# Minibinder design against an Arcobacteraceae mobilisation domain protein

The target is a bacterial mobilisation domain-containing protein from Arcobacteraceae, possibly one domain of the full protein.

Target sequence: MARENIVKTRLNDEENSFYIKELKKIKHSKLDMSKLIRLSLDQFFKNNRFEATETFNALYKVLLHITVDLSRVTGNLNQIAYHLNKNDDVDSKEIVKAVNELAELHKKGFENYKGLKKEIEKMI

Its site is mostly helical. Hydrophobic target residues run from L84 and I95 at one end, past L63, F110 and Y113, to I120 and I124 at the other, with polar T67, H106 and K117 along the way. The binder has 93 residues in three helices.

Starting binder: SSERLERFIEEQEETFEEIVELLAIIFSGDEADEIAEDIEDLADKYIDTTELTEDAAEALEEGGDISAVERVADAAQDLKRAQRDFLRKLRNL

Predicted starting complex, target first:
Amino acid sequence: MARENIVKTRLNDEENSFYIKELKKIKHSKLDMSKLIRLSLDQFFKNNRFEATETFNALYKVLLHITVDLSRVTGNLNQIAYHLNKNDDVDSKEIVKAVNELAELHKKGFENYKGLKKEIEKMI
Amino acid sequence: SSERLERFIEEQEETFEEIVELLAIIFSGDEADEIAEDIEDLADKYIDTTELTEDAAEALEEGGDISAVERVADAAQDLKRAQRDFLRKLRNL
């Protein structure tokens, strides 16, 4: 079947020089840059680069979720700490609530890391 | 004072260590090393925050002692910053 589609990319001088040099080392090969690109795309999808990308996405997703949740609670805690350092009165119920909220979020966040571990285990 | 806290921290240490080991299987040498360093830093901050938060919650419940609140706030902020820095690195791959 004829190859009708064109894909373009740009290489900096370092990348281009390296790939050309490595291609020249391969004796008796009809491999050129075009064939190298196709082979590399095939290997990426067949040889665990997909698993590395999927693992990155899982790690990013878990970290983002935990970080967003933590940002809300740390903002409240920082305001409480700021007022305590100024010797301002802070309602003790607010202090207890903020610390307990962080404790609960921390337990929940750790369950997400355990879930991440299990997800990575499935990929291997 | 709490056996539950010690077991919780040990479970955290084991889980983060296992994540690092699993990632070393998937990623190549230099990439795996960089990710491992970031996860280990995260783990240290996560465990520090766990210990401080649980101790502070207990002290507040038992006698209203607020002396640890600033340390908890600082630890949580450090953890948040470490997580955001790691997210930034991941996004720029």

Every structure and binding outcome here is computed, and none is measured. Each variant is built on the incumbent, the best design so far, and compared with it. Replacements always refer to the binder.

## Q12->H and F16->R

If Q12->H and F16->R are made, the binder is predicted to bind much worse. In the incumbent, these helix 1 residues rest on target F110 and Y113 respectively. The variant has no reliable pose. Putting charged arginine where two aromatic rings meet is a plausible cause, though histidine may contribute.

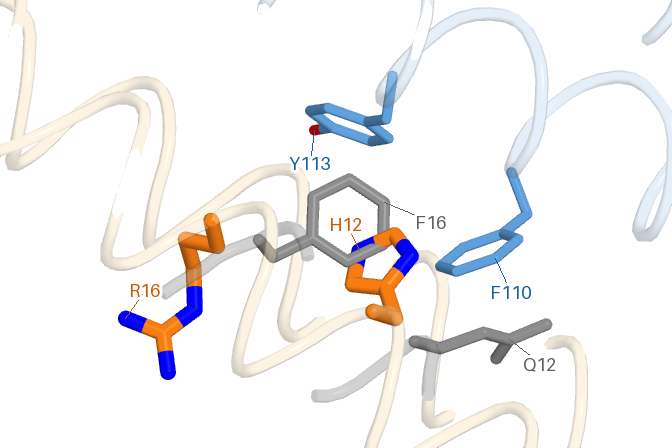
Q12->H and F16->R beside target F110 and Y113, with old side chains in gray, new ones in orange and target residues in blue. Each close-up shows one of several predicted models, with close polar atoms joined by dashes; the text follows the consensus of the predictions, so the two can differ.

## Q12->Y, T49->Q and Q83->Y

Together, Q12->Y, T49->Q and Q83->Y give a large predicted regression. Binder Q12 lies against target F110, T49 against H106, and Q83 in helix 3 hydrogen-bonds to target T67 and Y113. All three replacements are bulkier and may crowd the interface, but no dependable complex emerges to show where.

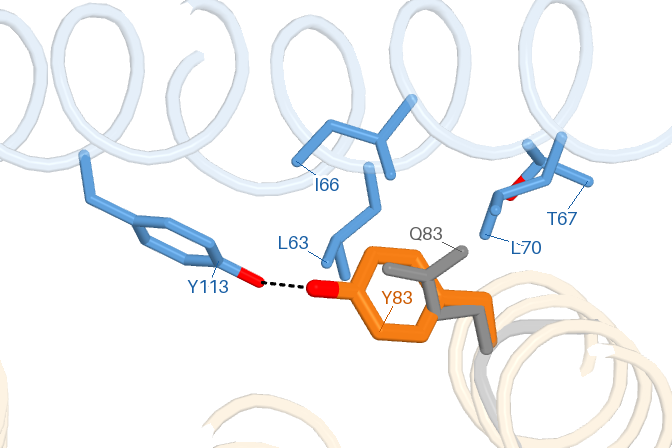
Q83->Y with target L63, I66, T67, L70 and Y113.

## Y46->K and V69->E

Owing to Y46->K and V69->E, the modelled complex weakens sharply. Binder Y46 in helix 2 covers target H106, F110 and Y113, while V69 in helix 3 touches target L84. The variant cannot be placed with confidence. Both replacements put charge into hydrophobic contacts, where shedding water is probably costly.

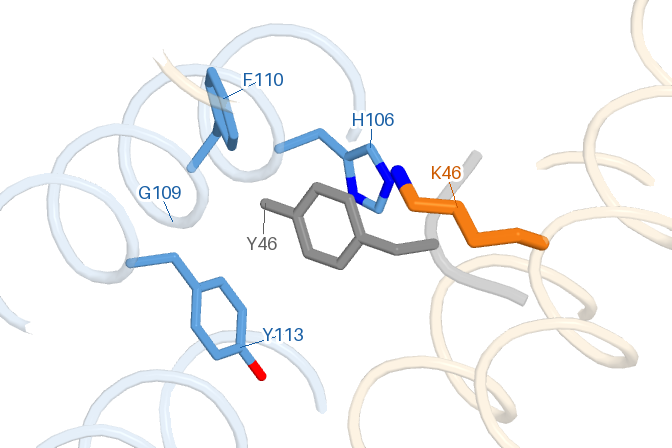
Y46->K near target H106, G109, F110 and Y113, with the variant laid onto the earlier pose.

## E11->M, F16->Y and I26->M

Bearing E11->M, F16->Y and I26->M, the binder is expected to bind less strongly. M11 keeps contact with target F110 but cannot form glutamate's salt bridge to K114. Y16 reaches target F110 as well as Y113. M26, at the end of helix 1, retains target I124 and trades A52 and T55 for M123. Binder Y46 also loses its contact with target F110. No single change clearly explains the decline.

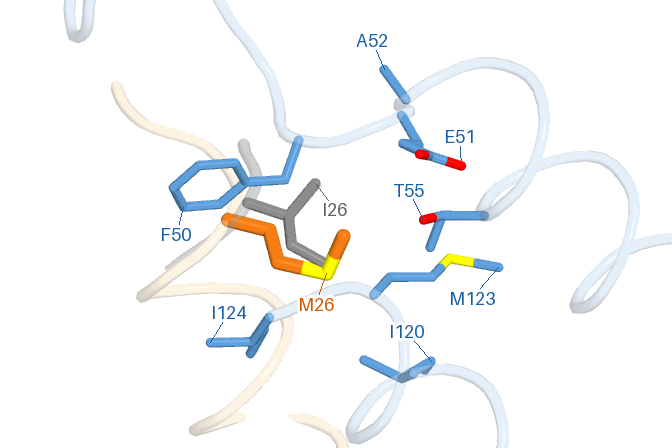
I26->M among target F50, E51, A52, T55, I120, M123 and I124.

## I26->L and Y46->F

With I26->L and Y46->F, predicted binding improves. L26 keeps target I124, exchanges A52 and T55 for F50, and forms a backbone hydrogen bond with R49. F46 gives up tyrosine's hydrogen bonds to the backbone of target H106 and F110, yet retains its ring contacts and adds G109. This suggests that the patch needs the ring more than the hydroxyl, although either replacement could supply the gain. This variant becomes the incumbent.

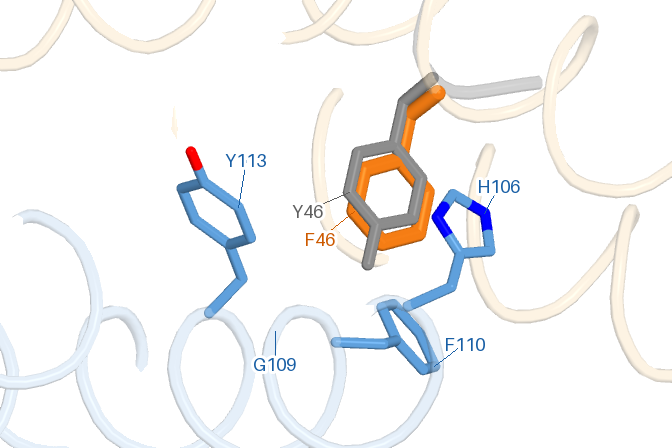
Y46->F against target H106, G109, F110 and Y113, with the old binder laid onto the new pose.

## E11->W, A36->L and T53->I

E11->W, A36->L and T53->I leave the prediction about level with the incumbent. W11 lies on target F110 and K114, without the salt bridge. Position 36 makes no lasting target contact either way. I53 in helix 2 spreads from target A103 onto L102 and H106. Hydrogen bonds to target N85, S71 and the L63 backbone disappear elsewhere, perhaps offsetting the added packing. The incumbent stays.

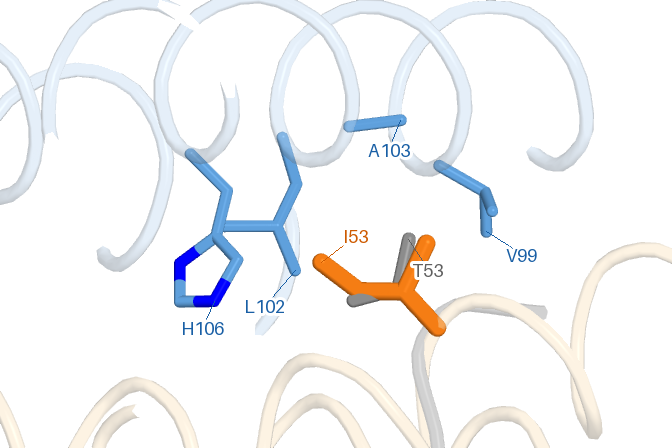
T53->I beside target V99, L102, A103 and H106.

## T15->P, I66->K and Q77->N

After T15->P, I66->K and Q77->N, the computed complex is far weaker. In the incumbent, T15 meets target F110 and K114, loop residue I66 meets L84 and N85, and Q77 meets T74. No convincing pose remains. Proline may disrupt helix 1, and lysine brings charge to a largely hydrophobic contact, but their effects cannot be separated from the shortening at 77.

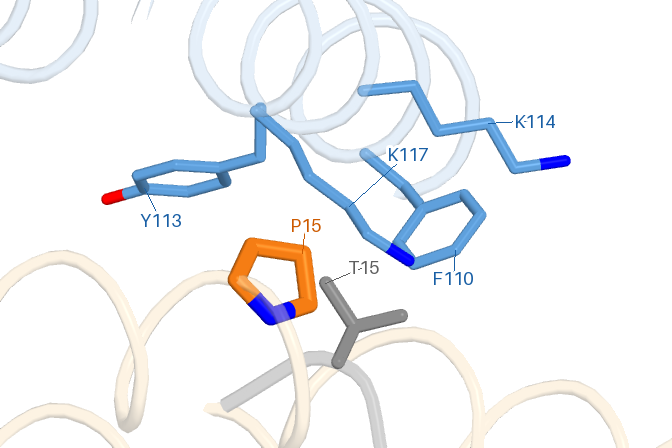
T15->P near target F110, Y113, K114 and K117.

## S28->E, A73->F and Q83->F

Carrying S28->E, A73->F and Q83->F, the binder is predicted to bind far less strongly. E28 loses serine's glancing contact with target R49, while F73 adds target A81 to L77. F83 nestles among target L63, I66, L70 and Y113, but cannot make glutamine's hydrogen bonds to T67, Y113 and the L63 backbone. A likely reading is that extra packing does not compensate for leaving those polar groups without their partner.

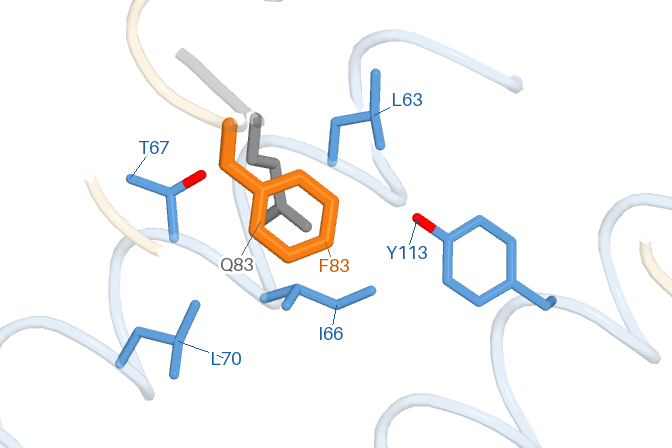
Q83->F among target L63, I66, T67, L70 and Y113.

## F27->L, F46->K and T53->S

If F27->L, F46->K and T53->S are combined, expected binding falls steeply. Binder F27 only grazes target R49 and T53 touches A103, whereas F46 spans H106, G109, F110 and Y113. The variant has no trustworthy pose. Lysine at 46 is the leading suspect, since both variants containing it behave this way.

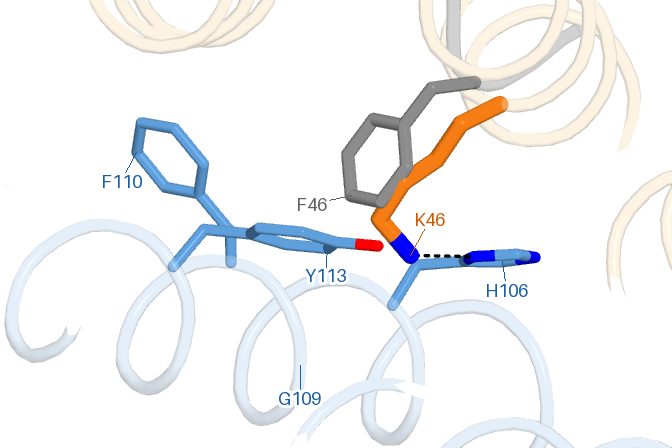
F46->K by target H106, G109, F110 and Y113.

## F27->L, I39->V and T49->S

F27->L, I39->V and T49->S give a predicted improvement on the incumbent. Neither L27 nor V39 holds a steady target contact. S49 stays against target H106 and gains a hydrogen bond to it, while binder T50 loses its own. Binder T53 now also reaches target L102 and H106, and T15 reaches K117, although the salt bridge from E11 to target K114 goes. The smaller serine may let helix 2 settle better, but the other replacements could act indirectly. All three carry forward into the new incumbent.

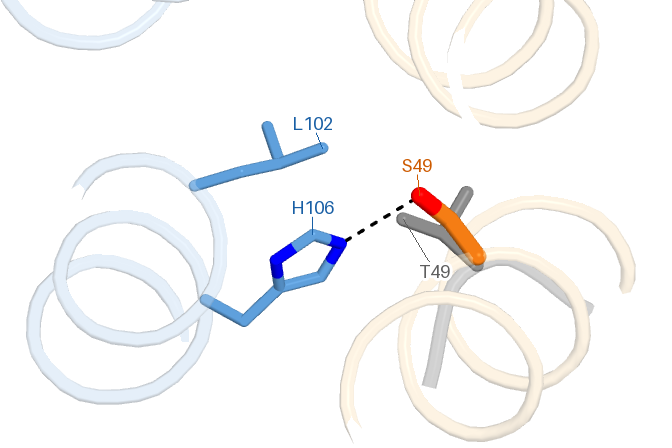
T49->S beside target L102 and H106.

## I25->E and I66->D

Owing to I25->E and I66->D, the modelled complex becomes much weaker. Binder I25 lies among target I26, L31 and I124, and glutamate keeps only I124. Binder I66 rests on target L84 and I95, and aspartate loses both. Carboxylates appear poorly suited to these nonpolar patches at opposite ends of the site.

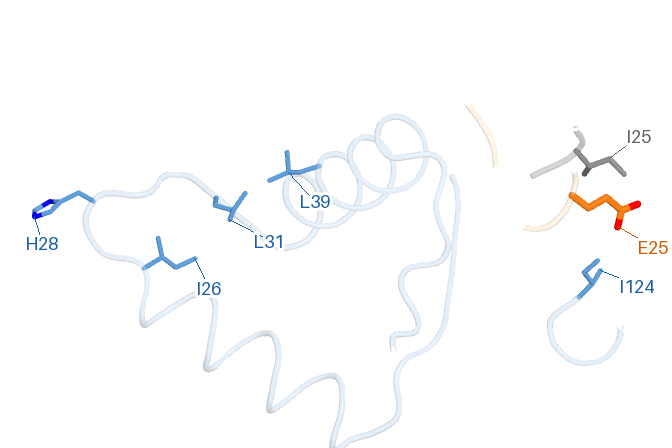
I25->E with target I26, H28, L31, L39 and I124.

## S28->T and I66->D

Bearing S28->T and I66->D, the binder again has much lower predicted affinity. Position 28 merely loses a faint contact with target Q43. D66 touches target L84 but not I95. A second large drop with aspartate, this time beside a conservative replacement, points to a hydrophobic requirement at 66.

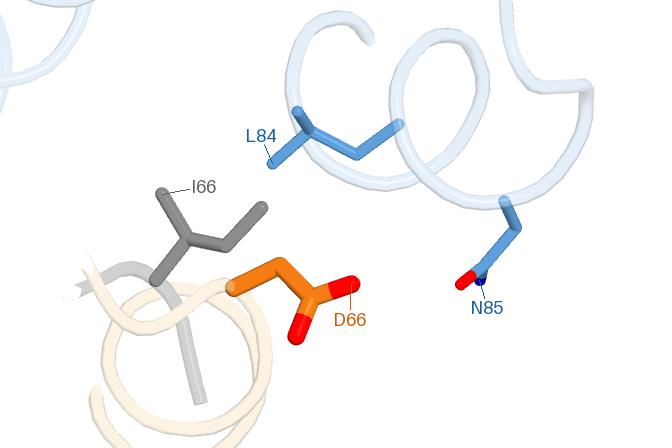
I66->D near target L84 and N85, with the old binder laid onto the new pose.

## E11->I, A56->N and Q83->V

With E11->I, A56->N and Q83->V, the binder is expected to bind much worse. Position 11 still rests on target F110, and 56 still just brushes V99. V83 touches target L63 but loses all of glutamine's hydrogen bonds, and nearby binder F86 loses target Y113 and L116. Tyrosine, phenylalanine and valine at 83 all accompany large declines, suggesting that the amide matters, though none is tried alone.

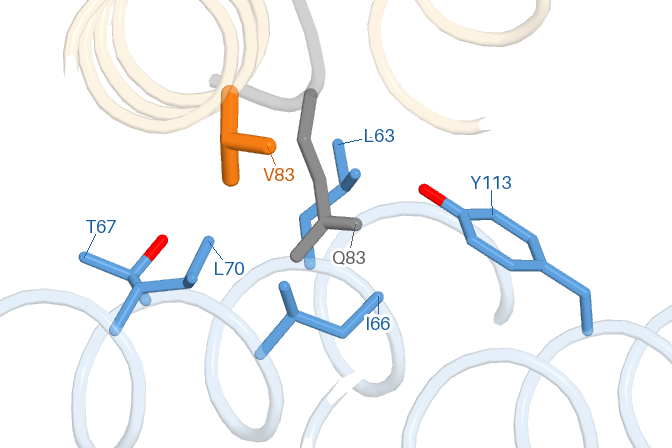
Q83->V among target L63, I66, T67, L70 and Y113.

## Q12->N, I25->F and I66->M

Q12->N, I25->F and I66->M amount to essentially no predicted change. N12 keeps target F110. F25 retains target I26, L31 and I124 and adds L39, while M66 preserves L84 and I95. Both ends of the site seem to accept a different shape if it remains hydrophobic. The incumbent is retained.

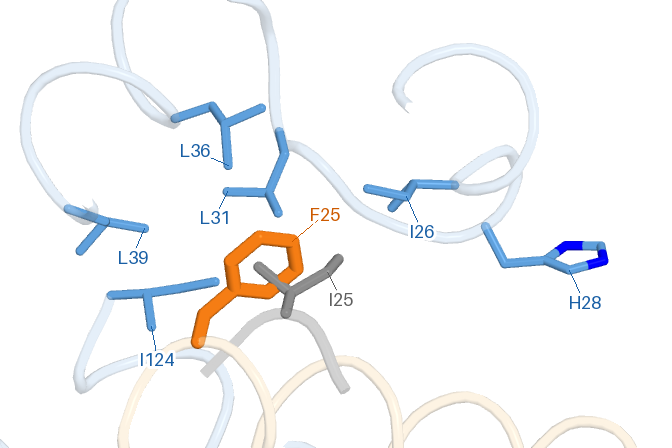
I25->F among target I26, H28, L31, L36, L39 and I124.

## E11->Q, V39->I and S49->N

Following E11->Q, V39->I and S49->N, the computed complex weakens greatly. In the incumbent, E11 touches target F110, V39 has no steady partner, and S49 hydrogen-bonds to target H106. The variant yields no confident placement. Earlier incumbents carry I39, and position 11 holds its contact through several replacements, so suspicion falls on N49. Like glutamine earlier, it may fit poorly beside the histidine.

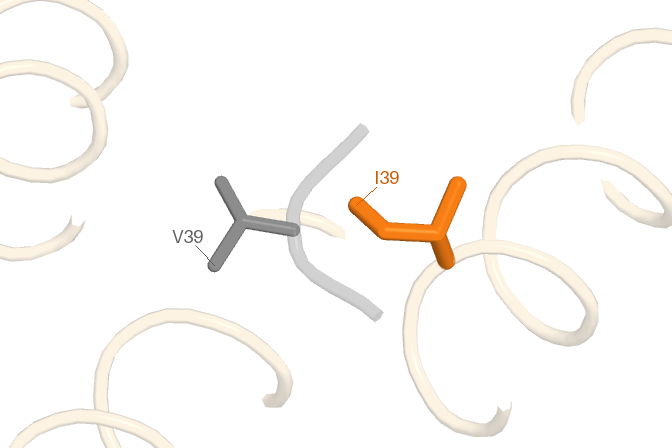
V39->I, with the variant laid onto the earlier pose and no target residue close enough to draw.

## L26->G, A73->T and A76->V

Carrying L26->G, A73->T and A76->V, the binder is predicted to bind less strongly. G26 exchanges packing on target M123 for a backbone hydrogen bond with F50, and neighbouring binder I25 loses target I124. In helix 3, T73 adds target N78 and V76 adds T74. Glycine may loosen the end of helix 1, while the two branched residues also favor helices less than alanine does.

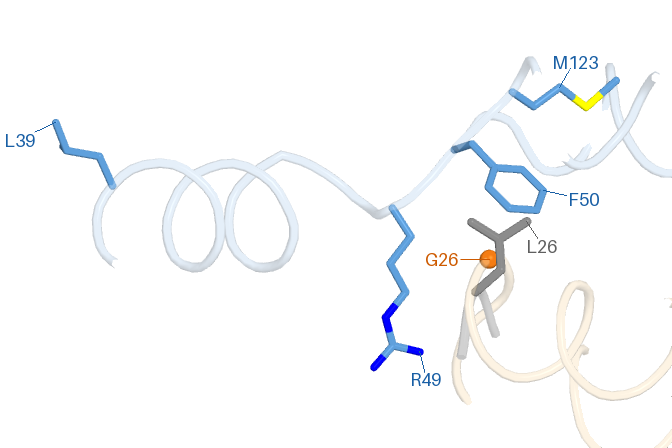
L26->G near target L39, R49, F50 and M123.

## The resulting design

The best design overall carries I26->L, F27->L, I39->V, Y46->F and T49->S. It is predicted to bind better than the start, with a confidently modelled interface.

Final binder: SSERLERFIEEQEETFEEIVELLAILLSGDEADEIAEDVEDLADKFIDSTELTEDAAEALEEGGDISAVERVADAAQDLKRAQRDFLRKLRNL

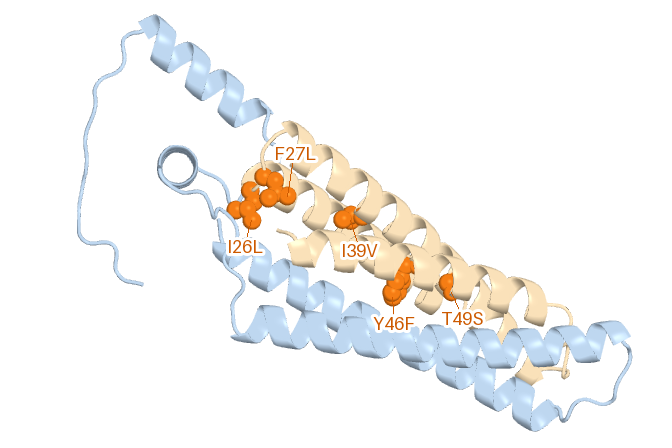
The whole final complex, with the target pale blue, the binder pale orange and side chains that differ from the start as orange spheres.

## What the target wants

These preferences are inferred from replacements made in combination. At the centre, the predictions favor an aromatic ring at binder 46 against target H106, G109, F110 and Y113, a small hydroxyl side chain at 49 beside H106, and glutamine at 83 to hydrogen-bond with target T67, Y113 and the L63 backbone.

Toward the ends, they favor hydrophobic residues: isoleucine or phenylalanine at binder 25 against target I26, L31 and I124, leucine at 26, and isoleucine or methionine at 66 against target L84 and I95. Binder F16, L22, L60, F86 and L87 supply further packing, though only F16 is varied here.

The predictions disfavor charge at binder 25, 46 and 66, amides at 49, hydrophobic substitutes at 83, and probably proline or glycine in helix 1. Extra hydrophobic contact alone does not reliably improve predicted binding.